Student: The target is an HTH marR-type domain-containing protein.

Target sequence: MLVKQQAVRPAGLTVAQYAALLVLNDHPGVSAAELARRCRVTPQTMTTILRNLEAADLIVRVPHEVHRNVLETRLTEAGRAAFEVADERASAVERRLADEFSAEERETLRALLARCSKVLTEQA

Starting minibinder: SAASVFLTVLINITAAPPDGLLDVIESSAESVVEELEELADEDDEDAEEEREEVKEAGQNALLLASVLLGDEGLSQEERVAFQMADAAIGDQ

Predicted complex (target, then binder):
């Protein structure tokens, strides 16, 4: 069975590292606190992720121009390249599953699941 | 059971209202992690095999939910939430 961990592992990233790079790709210069919020992890977890990414030269952390006690986080050239490889591989997994079904079949399945939810949450 | 986990996660996420989707993704992952932790405490081979099946079921439900909801477009925050939920389960 194909899993996303297998898709991103050849790029040298854990799934959590990939998720952080995905945020930084769209929001360069955000603080570690903002990254933790967007990734919905604790600040301690984000600190560990960023330390490993920085050690691999995939990000840089620089003082904010206005709020000097805040570090901005940005992708390096190597970080963007690693992200693009991992993102293509992860997207391919999603496309493979999506392509098994027509758009109509996917909508039907979603509608059937919604009916399941309605039945299970109705009061007796 | 792994089938129960798969269906519960899939149903809850795909039926979540748009303004609650992020929270439902997170809570679904937390529920799977709690079940995996309970199975890990049982310390026998049947519990270990079930733990791997539950892990796969949770991750597969997240993947399918992301595909089904993706037809209408997922925000970056929603895409990140799916990835982090997958990682939280997979790290168990």
């Amino acid at each position: 069975m194909l899993v996303k961990q297998q898709a991103v592992r050849p790029a040298g990233l854990t799934v959590a590292q990939y998720a952080a790079l995905l945020v930084l790709n769209d929001h360069p210069g955000v603080s570690a606190a903002e990254l933790a919020r967007r990734c919905r992890v604790t600040p301690q977890t984000m600190t560990t992720i960023l330390r490993n990414l920085e050690a691999a030269d995939l990000i840089v952390r620089v003082p904010h121009e206005v709020h000097r006690n805040v570090l901005e986080t940005r992708l390096t050239e190597a970080g963007r390249a690693a992200f693009e490889v991992a993102d293509e591989r992860a997207s391919a997994v999603e496309r493979r599953l999506a392509d098994e079904f027509s758009a109509e079949e996917r909508e039907t399945l979603r509608a059937l699941l919604a009916r399941c939810s309605k039945v299970l949450t109705e009061q007796a | 059971s792994a089938a129960s986990v798969f269906l519960t996660v899939l149903i809850n996420i795909t039926a979540a209202p748009p303004d609650g989707l992020l929270d439902v993704i997170e809570s679904s992952a937390e529920s799977v992690v709690e079940e995996l932790e309970e199975l890990a405490d049982e310390d026998d081979e049947d519990a270990e095999e079930e733990r791997e099946e539950v892990k796969e079921a949770g991750q597969n439900a997240l993947l399918l939910a992301s595909v089904l909801l993706g037809d209408e477009g997922l925000s970056q925050e929603e895409r990140v939430a799916f990835q982090m939920a997958d990682a939280a389960i997979g790290d168990q």

Every structure here is modeled, and every effect on binding is a prediction rather than a measurement.

What happens in the first round, when binder Asp86 changes to Thr?

Tutor: The change is predicted to be beneficial, so this design becomes the parent for further changes. Both side chains, on helix 4, only graze target Val15, and the contacts do not explain the gain.

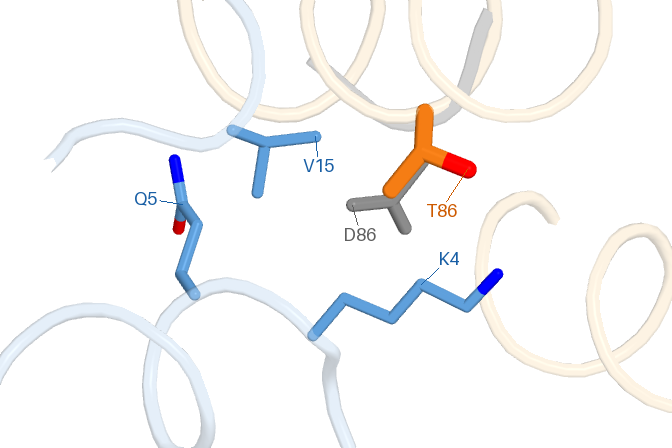
Asp86 to Thr near target Lys4, Gln5 and Val15, with the old side chain gray, the new one orange and target residues blue. In every panel, a dashed line is a polar contact in that particular model; the text goes by what most predictions agree on, which may be fewer bonds.

Student: What about Leu10 to Tyr with Asp71 to Pro in the binder?

Tutor: The pair ranks far lower and cannot be placed reliably on the target. In the parent, Leu10 rests against target Leu113, while Asp71 forms salt bridges with target Arg106 and Arg110. Proline removes that charge and may distort helix 3, and tyrosine may be too bulky; either could be responsible.

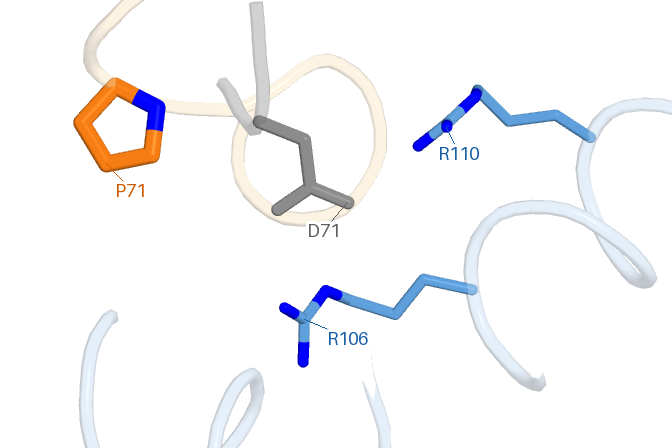
Asp71 to Pro, overlaid on the parent's pose beside target Arg106 and Arg110.

Student: And Leu68 to Asn?

Tutor: It is predicted to bind much worse. Leu68, on helix 3, nestles against target Arg106, Leu109 and Arg110. Asparagine hydrogen-bonds to Arg110 but loses the other two, suggesting that a polar bond cannot replace this nonpolar packing.

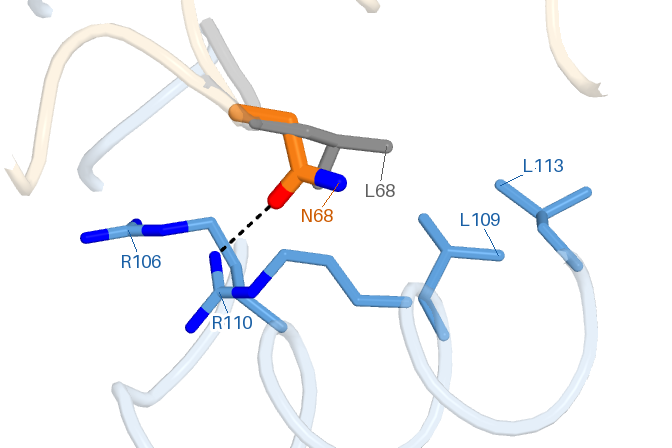
Leu68 to Asn among target Arg106, Leu109, Arg110 and Leu113.

Student: How does Leu68 to Ser fare?

Tutor: The predicted effect is strongly negative, and the binding arrangement is uncertain. Small, polar serine probably cannot fill the space leucine occupies beside target Leu109.

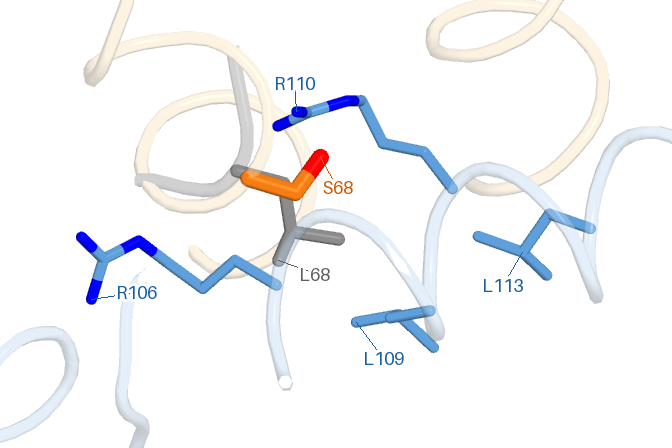
Leu68 to Ser with target Arg106, Leu109, Arg110 and Leu113.

Student: What of Glu26 to Asp with Val67 to Ile?

Tutor: This ranks lower. On helix 2, Asp26 keeps the salt bridge to target Arg40, and on helix 3, Ile67 meets target Glu94, Leu97 and Ala98 as valine does. Nearby binder Leu63 loses target Val93, so the larger isoleucine may disturb the fit, though neither change is tested alone.

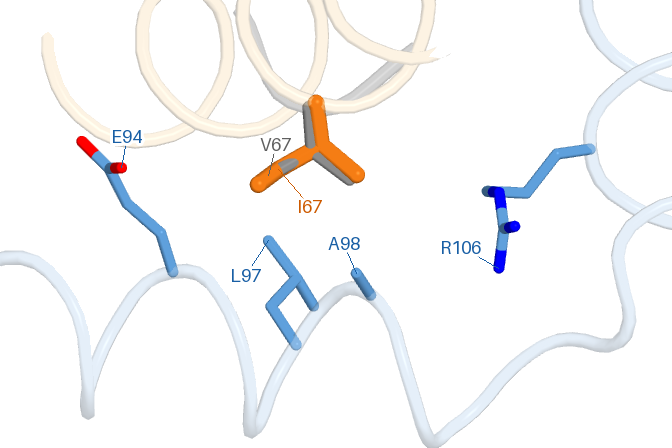
Val67 to Ile beside target Glu94, Leu97 and Ala98.

Student: And Glu56 to Arg with Gln83 to Asn?

Tutor: Together they are predicted to improve binding, and both carry forward. Position 56 has no lasting target contact either way. On helix 4, the shorter Asn83 keeps glutamine's contact with target Tyr18, adds target Ala19 and hydrogen-bonds to target Lys4. Binder Leu22 and Met84 also pick up target Arg40 and Val41, respectively. A closer fit is plausible, but the credit belongs to the pair.

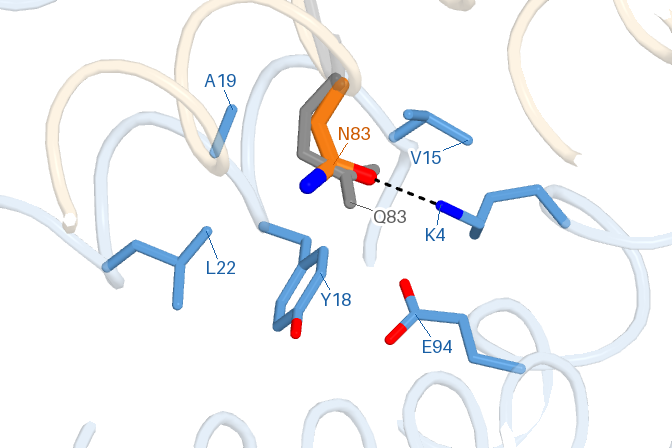
Gln83 to Asn near target Lys4, Tyr18 and Ala19.

Student: What happens with Glu26 to Trp, Leu63 to Phe and Asn83 to Trp?

Tutor: The combination is predicted to be highly deleterious. The rings find contacts, but Glu26's salt bridge to target Arg40 and Asn83's hydrogen bond to target Lys4 disappear. The binder shifts, and its Val67 and Leu68 lose some packing, perhaps because the interface cannot accommodate so much bulk.

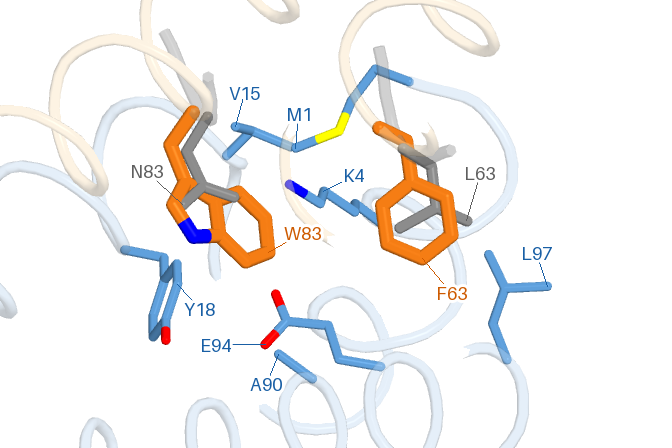
Asn83 to Trp and Leu63 to Phe with target Lys4, Tyr18, Glu94 and Leu97.

Student: And Glu78 to Asp?

Tutor: It is predicted to be neutral, and the parent stays. Neither acid at this helix 4 position steadily touches the target, and the charge is unchanged.

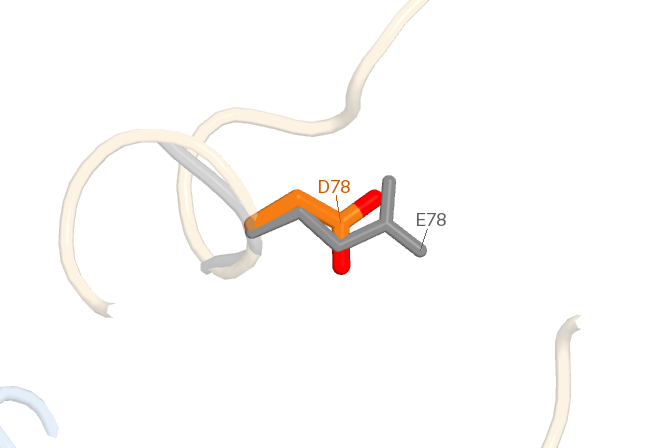
Glu78 to Asp, with no target residue near enough to show.

Student: How about Asp23 to Tyr, Gln76 to Ala and Asn83 to Val?

Tutor: That design is predicted to bind worse. Each change removes a polar link to the target: Asp23's salt bridge to Arg40, Gln76's hydrogen bond to Asp26 and Asn83's to Lys4. A new salt bridge between binder Glu77 and target Arg38 apparently does not compensate.

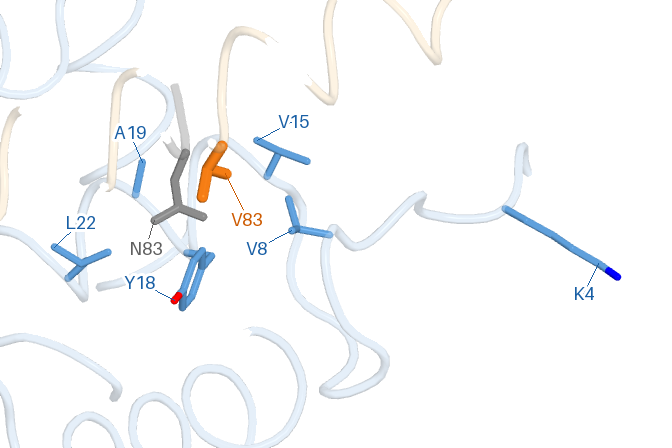
Asn83 to Val near target Lys4, Tyr18 and Ala19.

Student: What comes of Glu53 to Arg, Gly70 to Ala and Thr86 to Asp?

Tutor: The predicted effect is positive, making this the new parent. Position 86 returns to aspartate, trading contact with target Val15 for Lys4, and binder Glu72 gains a salt bridge to target Arg110. Positions 53 and 70 make no steady contact, though alanine may stabilize helix 3. Since threonine ranks higher in the first round, aspartate may either suit the new surroundings or simply be carried by its companions.

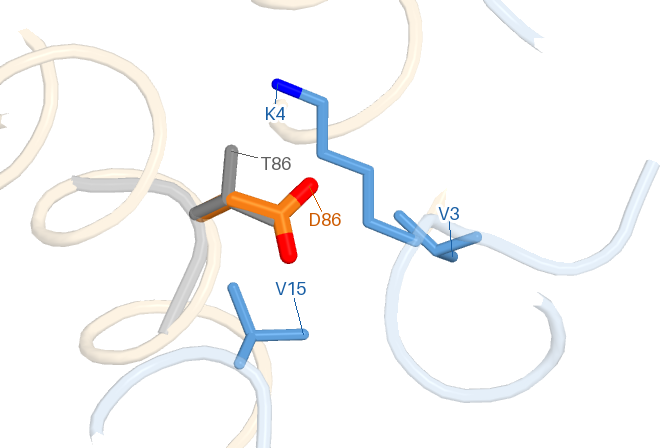
Thr86 to Asp beside target Val3, Lys4 and Val15.

Student: And Ile11 to Leu with Asn83 to Glu?

Tutor: These rank much lower. On helix 1, position 11 moves its packing from target Cys116 and Ser117 to Leu113, which binder Thr14 no longer touches. Glu83 forms a salt bridge with target Lys4 but sits near target Glu94. Charge repulsion, altered packing or both could explain the drop.

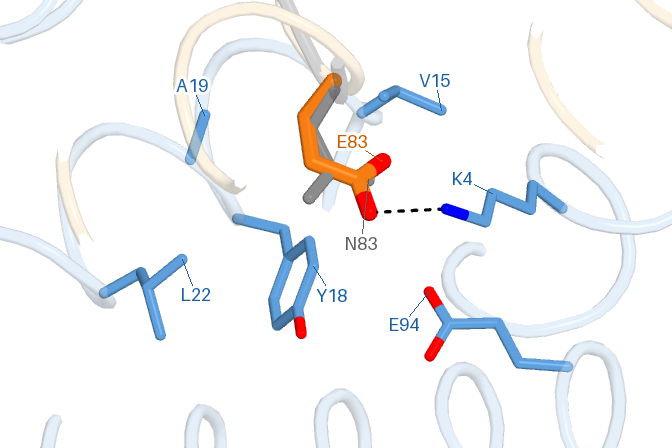
Asn83 to Glu among target Lys4, Tyr18 and Glu94.

Student: What about Ala15 to Arg, Leu63 to Asp and Leu68 to Lys?

Tutor: They are predicted to impair binding severely. Arg15 hydrogen-bonds to target Ser117, which alanine only brushes. However, Asp63 gives up target Leu97, and Lys68 retains only target Arg110. Placing charges against this nonpolar patch is the likely cost.

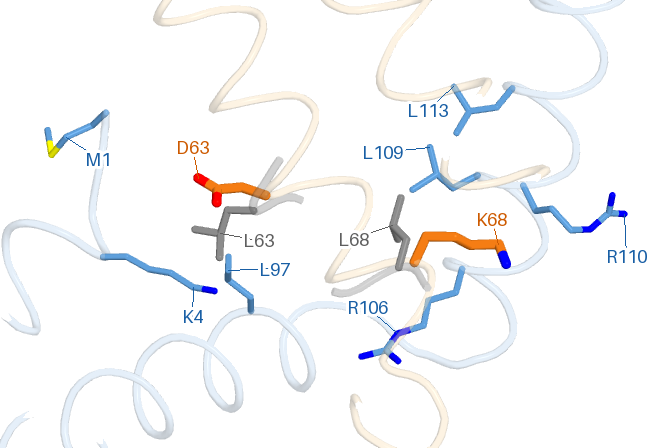
Leu68 to Lys and Leu63 to Asp with target Leu97, Arg106, Leu109 and Arg110.

Student: And Gln76 to Ser?

Tutor: It ranks about level with the parent and is not kept. Gln76, on helix 4, hydrogen-bonds to target Asp26 and the backbone of target Leu22, whereas serine hardly reaches Asp26. Those bonds therefore seem dispensable.

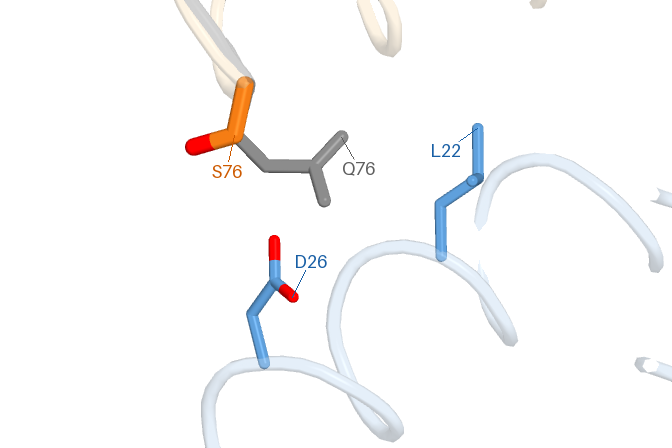
Gln76 to Ser beside target Leu22 and Asp26.

Student: How does Leu63 to His compare?

Tutor: The predicted effect is negative. Both residues lie against target Leu97, so the contacts alone do not explain it. The flatter, more polar histidine may be a poorer partner for that leucine.

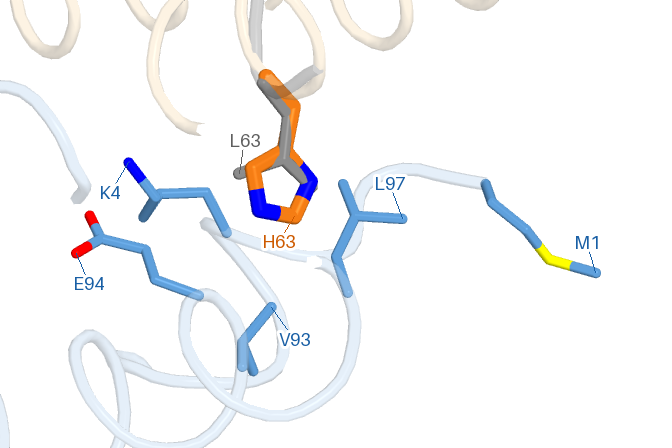
Leu63 to His near target Val93, Glu94 and Leu97.

Student: What of a round with Ala15 to Tyr, Glu72 to Asn and Asp86 to Pro?

Tutor: The result is predicted to bind far worse. Tyr15 settles against target Ser117, but Asn72 loses the salt bridge to target Arg110, and Pro86 touches target Leu2 instead of Lys4. Proline may also disrupt helix 4, though the individual effects cannot be separated.

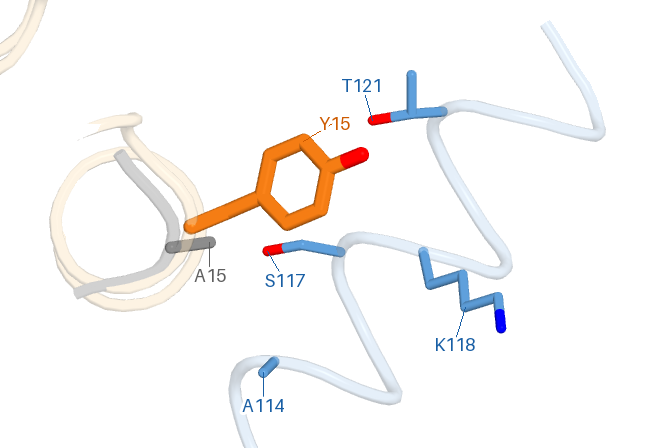
Ala15 to Tyr near target Ala114, Ser117 and Lys118.

Student: And Gln76 to Lys with Val80 to Met?

Tutor: This pair ranks far below the parent. Lys76 replaces glutamine's hydrogen bonds with a salt bridge to target Asp26. Met80 keeps target Cys39 but exchanges target Leu22 and Val23 for Ala19. Binder Asn83 and Met84 lose some packing, and binder Asp23 loses its salt bridge. The longer methionine may unsettle helix 4, although lysine could contribute.

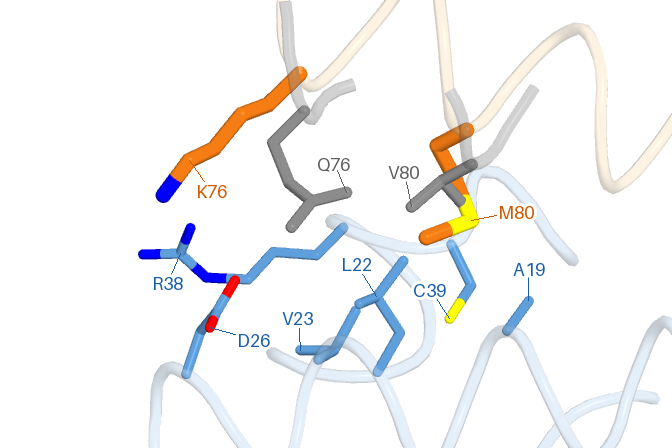
Val80 to Met and Gln76 to Lys with target Ala19, Leu22, Val23, Asp26 and Cys39.

Student: What happens with Asp71 to Glu and Met84 to Glu?

Tutor: They are predicted to be strongly deleterious. Glu71 keeps the salt bridge to target Arg106 but not to Arg110. Met84 sits among target Ala16, Ala19, Cys39 and Val41; glutamate loses Ala16 and brings a charge into this largely nonpolar pocket, which is probably costly.

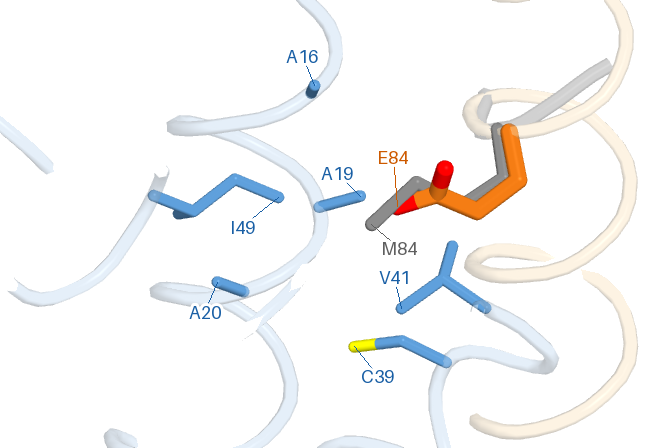
Met84 to Glu among target Ala16, Ala19, Cys39 and Val41.

Student: Which design ranks highest overall?

Tutor: The parent from the tenth round, which is predicted to bind far better than the start. It carries Glu53 to Arg, Glu56 to Arg, Gly70 to Ala and Gln83 to Asn, with Asp86 restored.

Its sequence: SAASVFLTVLINITAAPPDGLLDVIESSAESVVEELEELADEDDEDAEEERERVKRAGQNALLLASVLLADEGLSQEERVAFNMADAAIGDQ

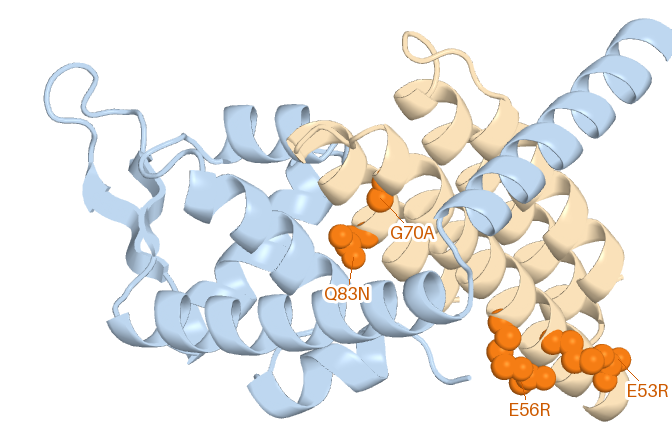
The final complex, with the target pale blue, the binder pale orange and side chains that differ from the start as orange spheres.

Student: So what does this target want from a binder?

Tutor: The predictions favor moderately sized nonpolar side chains at the core of the interface. The clearest cases are binder Leu68 against target Leu109 and its neighboring arginines, and binder Leu63 against target Leu97, alongside binder Leu64 and Val67. Combined changes also suggest keeping binder Leu10 and Ile11 against target Leu113 and Cys116, and binder Val80 and Met84 around target Cys39.

Around that core, the favored design pairs its Asp23 and Glu26 with target Arg40, and its Asp71 and Glu72 with the target's Arg106 and Arg110 patch. A compact, neutral asparagine appears to suit binder position 83, near target Lys4 and Tyr18, while binder position 76 tolerates serine and 78 aspartate.

The predictions argue against polar replacements for the core leucines and, less directly, against buried charges, several bulky rings at once, prolines within helices and an acid beside target Glu94. An added hydrogen bond or salt bridge is generally not favored when nonpolar packing is lost along with it.